Side-chain swaps in a minibinder against a YlbF family regulator

The binder covers a largely helical surface on a YlbF family regulator from a Syntrophomonadaceae bacterium, where nonpolar side chains lie among charged and polar ones. All structures and outcomes here are computed, and no affinity is measured.

Target sequence: MERDAIISLAFALGGHIAESEELKKFKAKRDAAMNDPAAFELISKFEEVRNKAVEQMQAGEELSEEQQNELHAIEDAMYASPVVMDMVNAQEKFNNMMSAIYYAIDQAVNGGSGCEGGCGSCGSGCC

Starting binder, 63 residues: SAELLYRYLRNNRKSRLFLIFLISSSPGNIEAARLGLRAEEAFEAGDEERFVELFEAYREAAR

The predicted pose of the binder on its target:
Amino acid sequence: MERDAIISLAFALGGHIAESEELKKFKAKRDAAMNDPAAFELISKFEEVRNKAVEQMQAGEELSEEQQNELHAIEDAMYASPVVMDMVNAQEKFNNMMSAIYYAIDQAVNGGSGCEGGCGSCGSGCC
Amino acid sequence: SAELLYRYLRNNRKSRLFLIFLISSSPGNIEAARLGLRAEEAFEAGDEERFVELFEAYREAAR
């Protein structure tokens, strides 16, 4: 198959992903979360505190007990929010579909010899 | 190094939200998105060395 034909198939795949139920549902739930002031505030606060925590840990600094307690409190509030959890669950379903797609491509290219993270998406076997 | 991040996530049984939000921050960057998903899969598999490698690559690609 010609290189240009392969690239055309990649665009077609992208189009099908864009029209998938998984992506449509995630976008709808994300928009709902962005338009819900309480959910938006929780997500924004979580991202701020989490980003700081990640930067600290990558620099070799352990999190203080206060930072950990703050993260846990925000996480608990997010788990209690139906709007946030609808978005999170939809995100996970979309991520699972994408992992399966990457796994299928890796298997086709490597003839099943690659043992990559896509193995988790196939349910029973890795390689 | 992402070793401290891995240990924090491993010790927090509710780390699902932390991971999901961590890997979703690079819209339009396919390489970073793929690396993030692979890092999450390594975490689910309990593979610390793989997670550290993939997450560091994710962060570099997401810059």

In the starting model, binder helix 2 places Leu17, Phe18 and Phe21 against a patch that includes target Phe46, Met78 and Val88. Helix 1 meets target Met57 and the loop beyond it, helix 3 lies along target Asn95 to Asp106, and helix 4 reaches target Gln58. Every swap is made in the binder, on the running best, which is initially the starting design.

Design 1. Tyr8Ser is predicted to bind more loosely than the running best and is set aside. In helix 1, the tyrosine rests against target Met57, Leu63 and Gln68, whereas serine reaches only Met57. Binder Arg59 also loses its hydrogen bond to target Gln58. Serine appears too small to cover this surface.

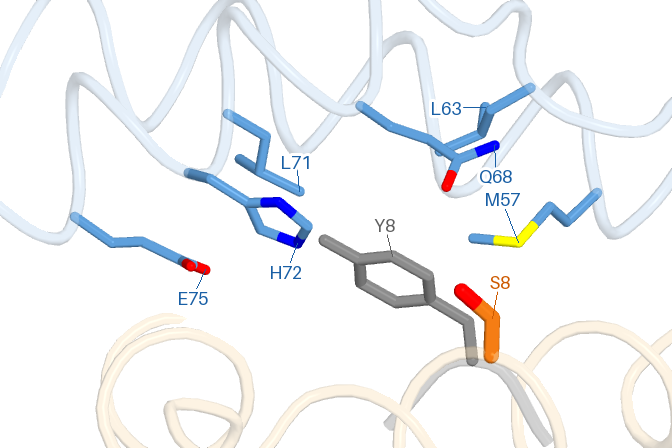
Tyr8Ser near target Met57, Leu63 and Gln68, with the old side chain gray, the new one orange and target residues blue. Only one of the repeated predictions is pictured each time, with dashes for its possible hydrogen bonds; the description keeps to bonds found in a majority of the models.

Design 2. The Leu4His and Leu22Tyr variant is predicted to bind less tightly and is not kept. Histidine in helix 1 retains target Met57 and Gly60 but gives up Glu61 and Glu62, while tyrosine in helix 2 meets target Arg50 and Val54 as leucine does. Poorer coverage of the target loop may matter, although neither swap is tested alone.

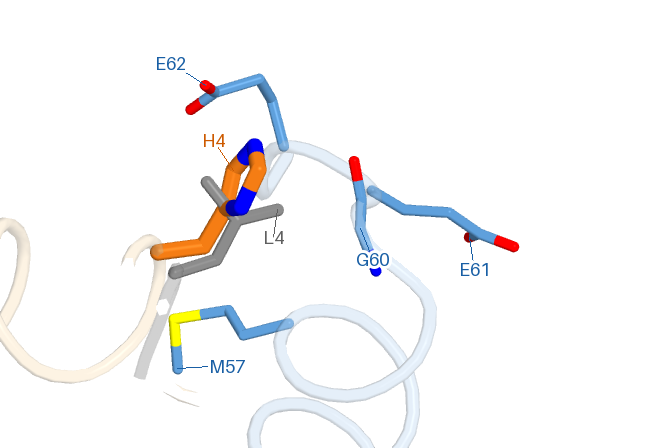
Leu4His beside target Met57, Gly60, Glu61 and Glu62.

Design 3. Our calculations indicate that Leu4Tyr with Leu22Arg disfavors complex formation, so the running best stands. Tyr4 also loses target Glu61 and Glu62. Arg22 leaves target Val54 and brings a positive charge close to target Arg50, whose hydrogen bond to the binder's Phe21 backbone disappears. Repulsion is a plausible contributor.

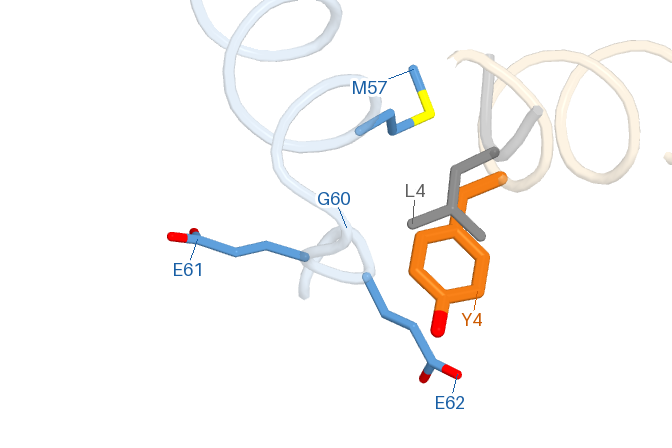
Leu4Tyr beside target Met57, Gly60, Glu61 and Glu62.

Design 4. If we introduce Leu5Val, Arg38His and Arg59Gly, predicted binding holds steady, and the running best is unchanged. Val5 still touches target Met57, and His38 in helix 3 gains contact with target Tyr102. Gly59 in helix 4 forfeits the hydrogen bond to target Gln58. These changes may be minor or may offset one another.

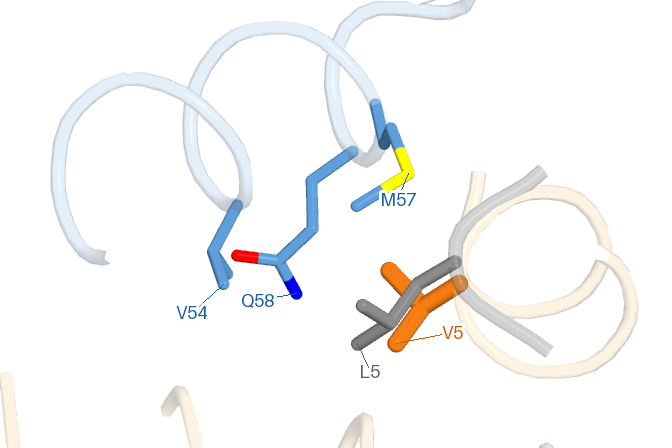
Leu5Val near target Val54, Met57 and Gln58.

Design 5. Ile23Val is expected to bind more tightly and becomes the running best. Isoleucine at this helix 2 position only grazes target Asn95, and valine makes no consistent target contact. The contacts do not explain the gain.

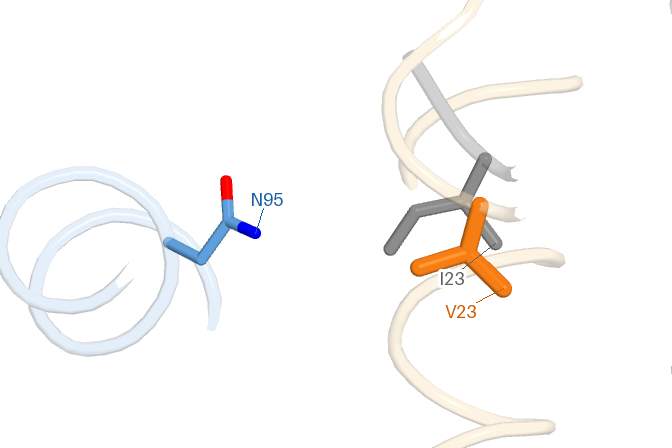
Ile23Val near target Asn95.

Design 6. The Phe21Ile and Leu37Val variant is predicted to bind far less tightly and is dropped. Phe21 sits among target Ile43, Phe46, Glu47, Met78, Met87 and Val88. Isoleucine loses Ile43, Met87 and the backbone hydrogen bond to target Arg50. In helix 3, Val37 keeps target Asn95 but trades Met98 and Tyr102 for Ser99. An underfilled pocket at position 21 is a likely cause, though either swap could contribute.

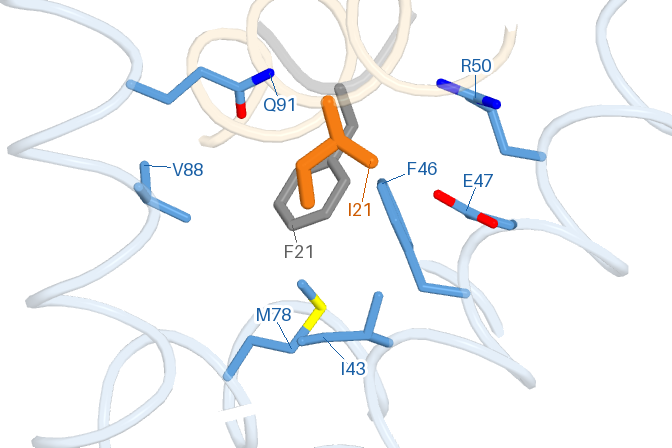
Phe21Ile among target Ile43, Phe46, Arg50, Met78 and Val88.

Design 7. Calculations indicate that Tyr8Ile strongly disfavors complex formation, and it is discarded. Tyrosine spans target Met57, Leu63 and Gln68, but with isoleucine the binder cannot be placed reliably. Together with the serine result, this suggests that the site needs the reach or flat face of a ring, and that nonpolar character alone is insufficient.

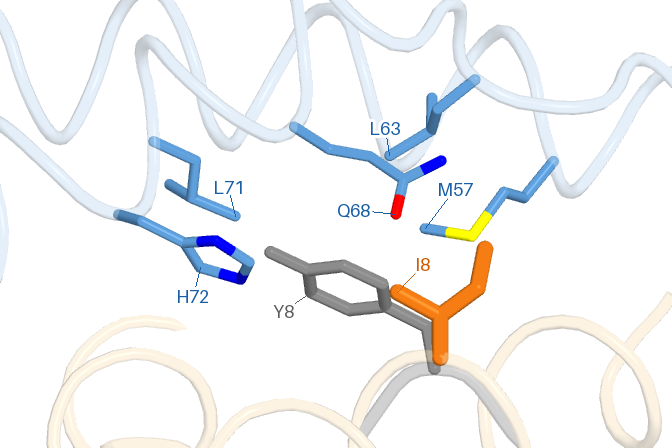
Tyr8Ile near target Met57, Leu63 and Gln68.

Design 8. With Leu37Glu, we expect looser binding and retain the running best. Leucine lies against target Asn95, Met98 and Tyr102, whereas glutamate touches and hydrogen-bonds to target Ser99. Binder Lys14, Ile20 and Phe21 also lose some packing. The new bond apparently does not repay the cost of putting a charge on this uncharged patch.

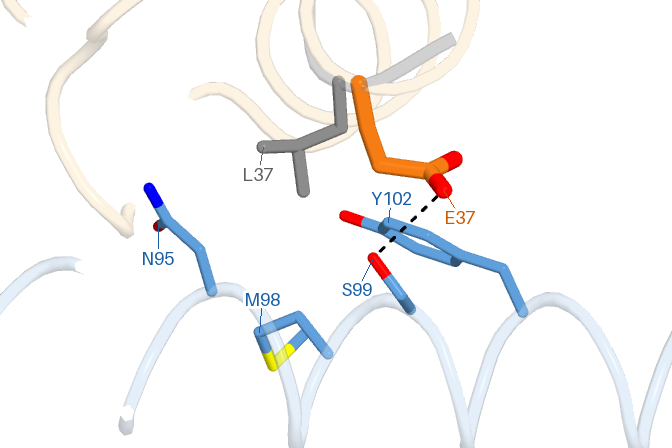
Leu37Glu near target Asn95, Met98, Ser99 and Tyr102.

Design 9. Leu5Phe with Phe21Tyr is predicted to bind much more loosely and is set aside. Phe5 adds target Val54 to the existing Met57 contact, but Tyr21 loses the nonpolar pocket and rests only against target Arg50. That loss could account for the result, although the pair does not show which swap causes it.

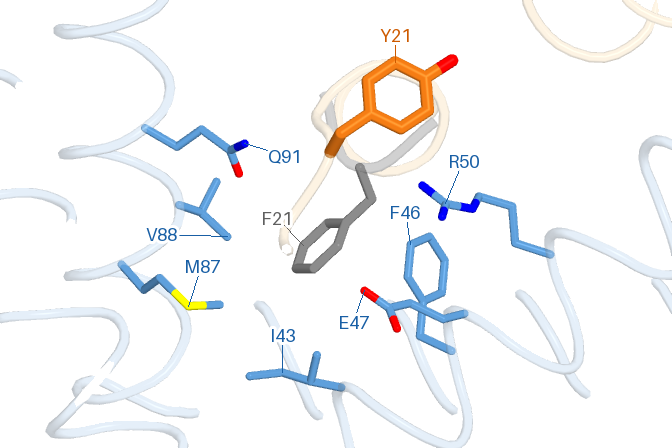
Phe21Tyr near target Ile43, Phe46, Arg50, Met87 and Val88.

Design 10. The Ser1Asn, Ala33Ser and Arg34Gln variant is predicted to bind less tightly and is not kept. Asn1 preserves the terminal backbone hydrogen bond to target Gln58, and Ser33, like alanine, only brushes target Tyr102. Gln34 in helix 3 keeps Tyr102 but, being neutral, loses the salt bridge to target Asp106. This is the clearest change and a possible cause.

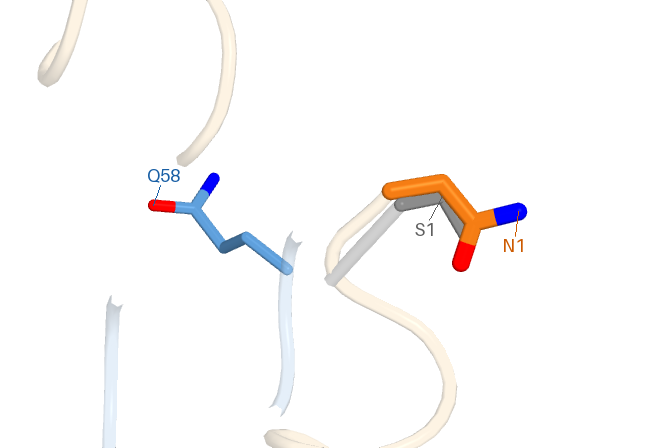
Ser1Asn beside target Gln58.

Design 11. Our calculations indicate that Lys14His with Ser25Asp favors complex formation, and both swaps enter the running best. In the loop before helix 2, His14 keeps target Glu75, Asp76 and Tyr79, replacing the lysine's salt bridge to Asp76 with a hydrogen bond. Binder Arg13 now supplies that bridge. In helix 2, Asp25 turns a marginal contact with target Arg50 into a salt bridge, despite the like charge of nearby target Glu47. Better charge pairing may underlie the gain, but neither swap is isolated.

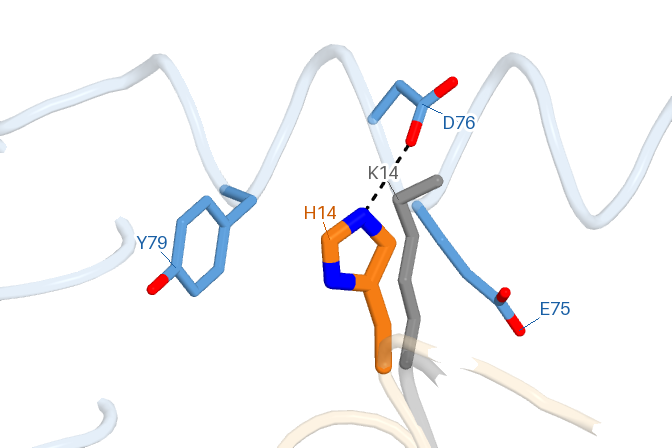
Lys14His beside target Glu75, Asp76 and Tyr79.

Design 12. If we introduce Phe21Tyr alone, predicted binding loosens, so phenylalanine stays. Tyrosine here retains target Ile43, Phe46, Met78, Met87 and Val88, along with the backbone hydrogen bond to Arg50. Since the contacts are unchanged, the likely cost is the added hydroxyl, a polar group in nonpolar surroundings.

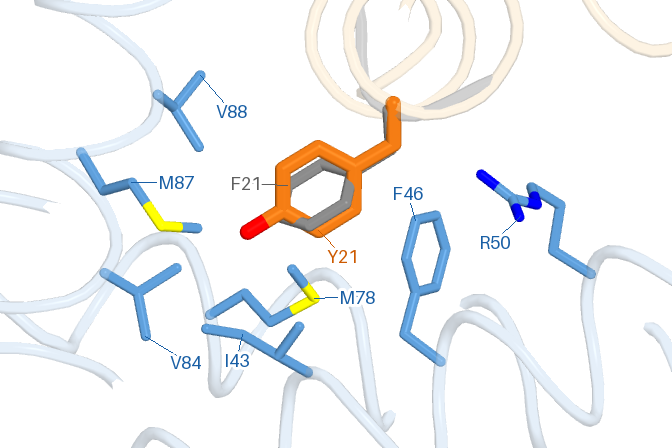
Phe21Tyr among target Ile43, Phe46, Met78, Met87 and Val88.

Design 13. Leu4Arg with Leu17Tyr is expected to bind far more loosely and is dropped. Arg4 loses target Glu61 but gains a salt bridge to Glu62 and a hydrogen bond to the Gly60 backbone. Tyr17 keeps target Tyr79 while exchanging Phe46 and Met78 for Glu75, Met85 and Val88. Binder Phe21 and Leu22 also lose packing, suggesting that the larger ring may unsettle helix 2.

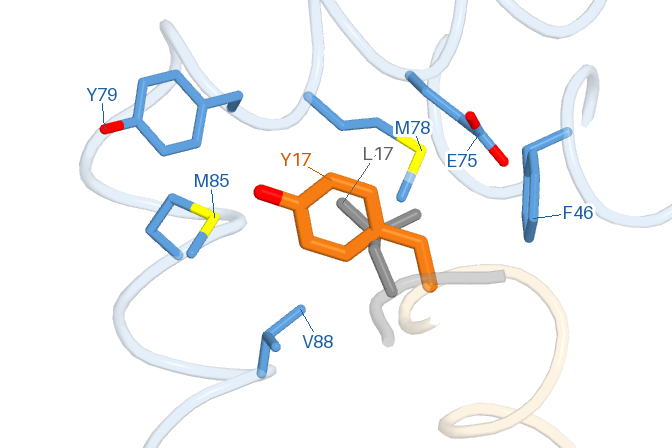
Leu17Tyr among target Phe46, Glu75, Met78, Tyr79, Met85 and Val88.

Design 14. The Leu5Asn, Phe18Leu and Ala33Gly variant is predicted to bind far less tightly and is discarded. No dependable complex emerges. In the running best, Leu5 and Ala33 make only glancing contacts, whereas Phe18 in helix 2 lies against target Phe46, Arg50, Val54 and Leu71. Losing that ring is the leading suspect, though asparagine and glycine could also weaken the binder's helices.

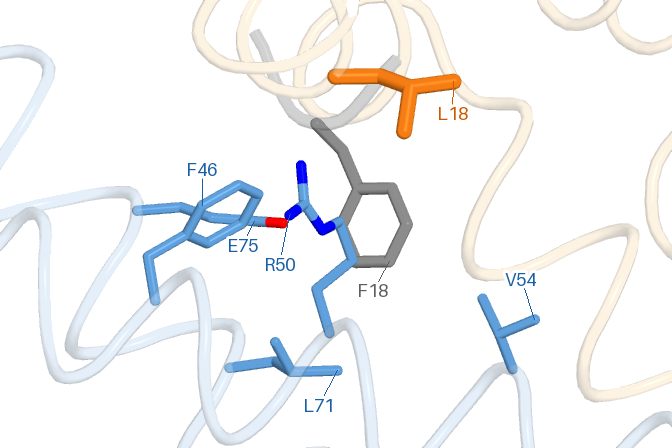
Phe18Leu near target Phe46, Arg50, Val54 and Leu71.

Design 15. Calculations indicate that Ile30Val is neutral toward complex formation, and the running best stands. Both side chains only skim target Tyr102 from helix 3, so removing a methyl group here probably matters little.

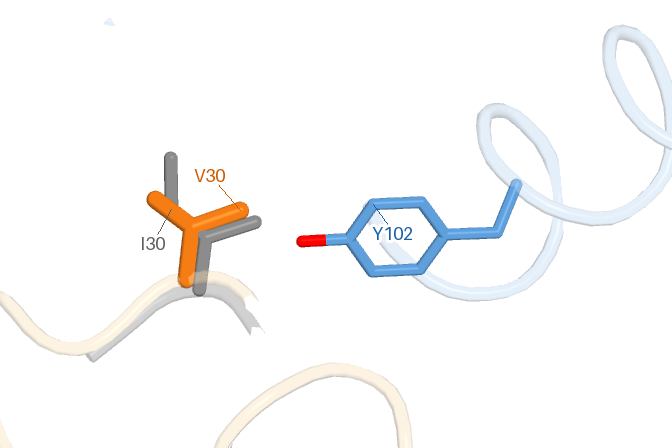
Ile30Val near target Tyr102.

Design 16. With Leu4His, Arg13Lys and His14Asn, we expect looser binding and keep none of them. His4 hydrogen-bonds to the target Gly60 backbone but again loses Glu61 and Glu62. Lys13 gives up the salt bridge to target Asp76, while Asn14 hydrogen-bonds to both Glu75 and Asp76. The added bonds may not offset the lost bridge and packing.

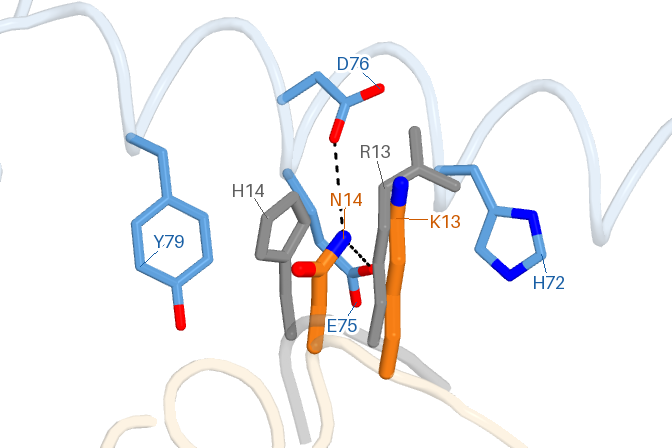
His14Asn and Arg13Lys near target Glu75, Asp76 and Tyr79.

Design 17. Leu17Ile, Leu37Ile and Glu40Thr together give tighter predicted binding and form the new running best. Ile17 keeps target Tyr79 and trades Phe46 and Met78 for Met85. Ile37 keeps target Asn95 and Ser99 but releases Tyr102, and neither residue at position 40 in helix 3 holds a target contact. Elsewhere, binder Phe21 gains target Val84, binder Arg16 settles against target Glu92, and binder Arg38 forms a salt bridge with target Asp106. The benefit may therefore be indirect, and no single swap can be credited.

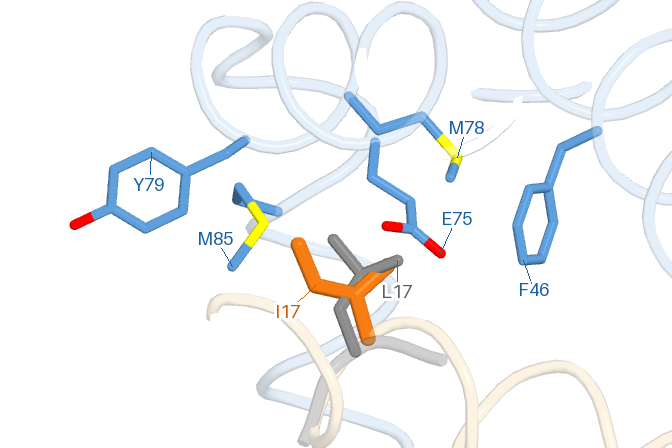
Leu17Ile among target Phe46, Met78, Tyr79 and Met85.

Design 18. The Leu4Lys, Ile20Pro and Ile37Phe variant is predicted to bind far less tightly and is set aside. Lys4 forms a salt bridge with target Glu62, and Phe37 exchanges target Ser99 for Met98 and Tyr102. Ile20 lies against target Val88, Gln91 and Glu92, but proline only grazes Gln91. The contacts just gained by binder Arg16, Phe21 and Arg38 disappear. Proline lacks a backbone NH and may distort helix 2, although its effect is not isolated.

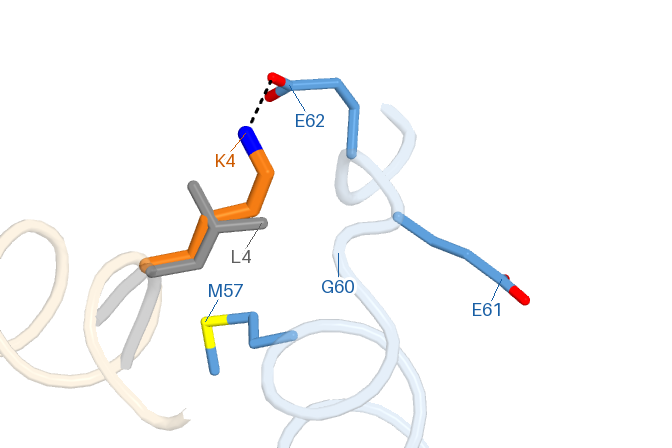
Leu4Lys beside target Met57, Gly60, Glu61 and Glu62.

The best design overall is design 17, which carries Lys14His, Leu17Ile, Ile23Val, Ser25Asp, Leu37Ile and Glu40Thr. Its modelled interface is confident, and it is predicted to bind far more tightly than the starting design.

Final binder: SAELLYRYLRNNRHSRIFLIFLVSDSPGNIEAARLGIRATEAFEAGDEERFVELFEAYREAAR

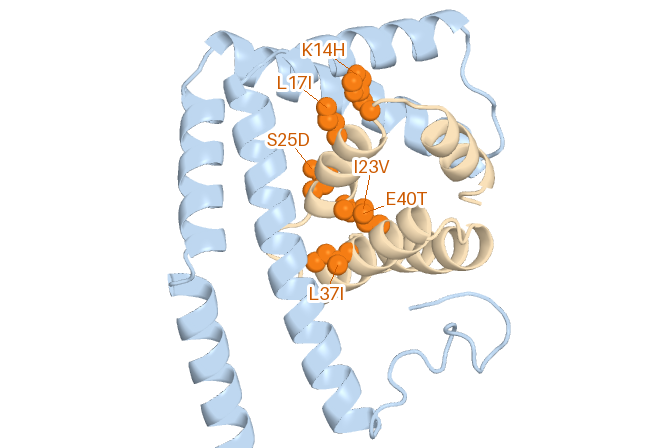
The final complex, with the target pale blue, the binder pale orange and side chains that differ from the start as orange spheres.

For this target, the predictions favor an interface built on aromatic and aliphatic side chains. Single swaps support phenylalanine at binder position 21, in the pocket around target Phe46, Met78 and Met87, and tyrosine at position 8, against target Met57 and Leu63. They also favor valine over isoleucine at 23, for unclear reasons. Combined swaps give less direct support to phenylalanine at 18, leucine at 4 and 22, and isoleucine at 17, 20 and 37.

Around this core, the favored design matches the target's charges. Binder His14 meets target Asp76, and binder Arg16, Asp25 and Arg38 pair with target Glu92, Arg50 and Asp106, respectively. The predictions argue against serine or isoleucine at 8, a hydroxyl on the ring at 21 and glutamate at 37. More tentatively, they disfavor tyrosine at 17, proline within helix 2 and a positive charge beside target Arg50.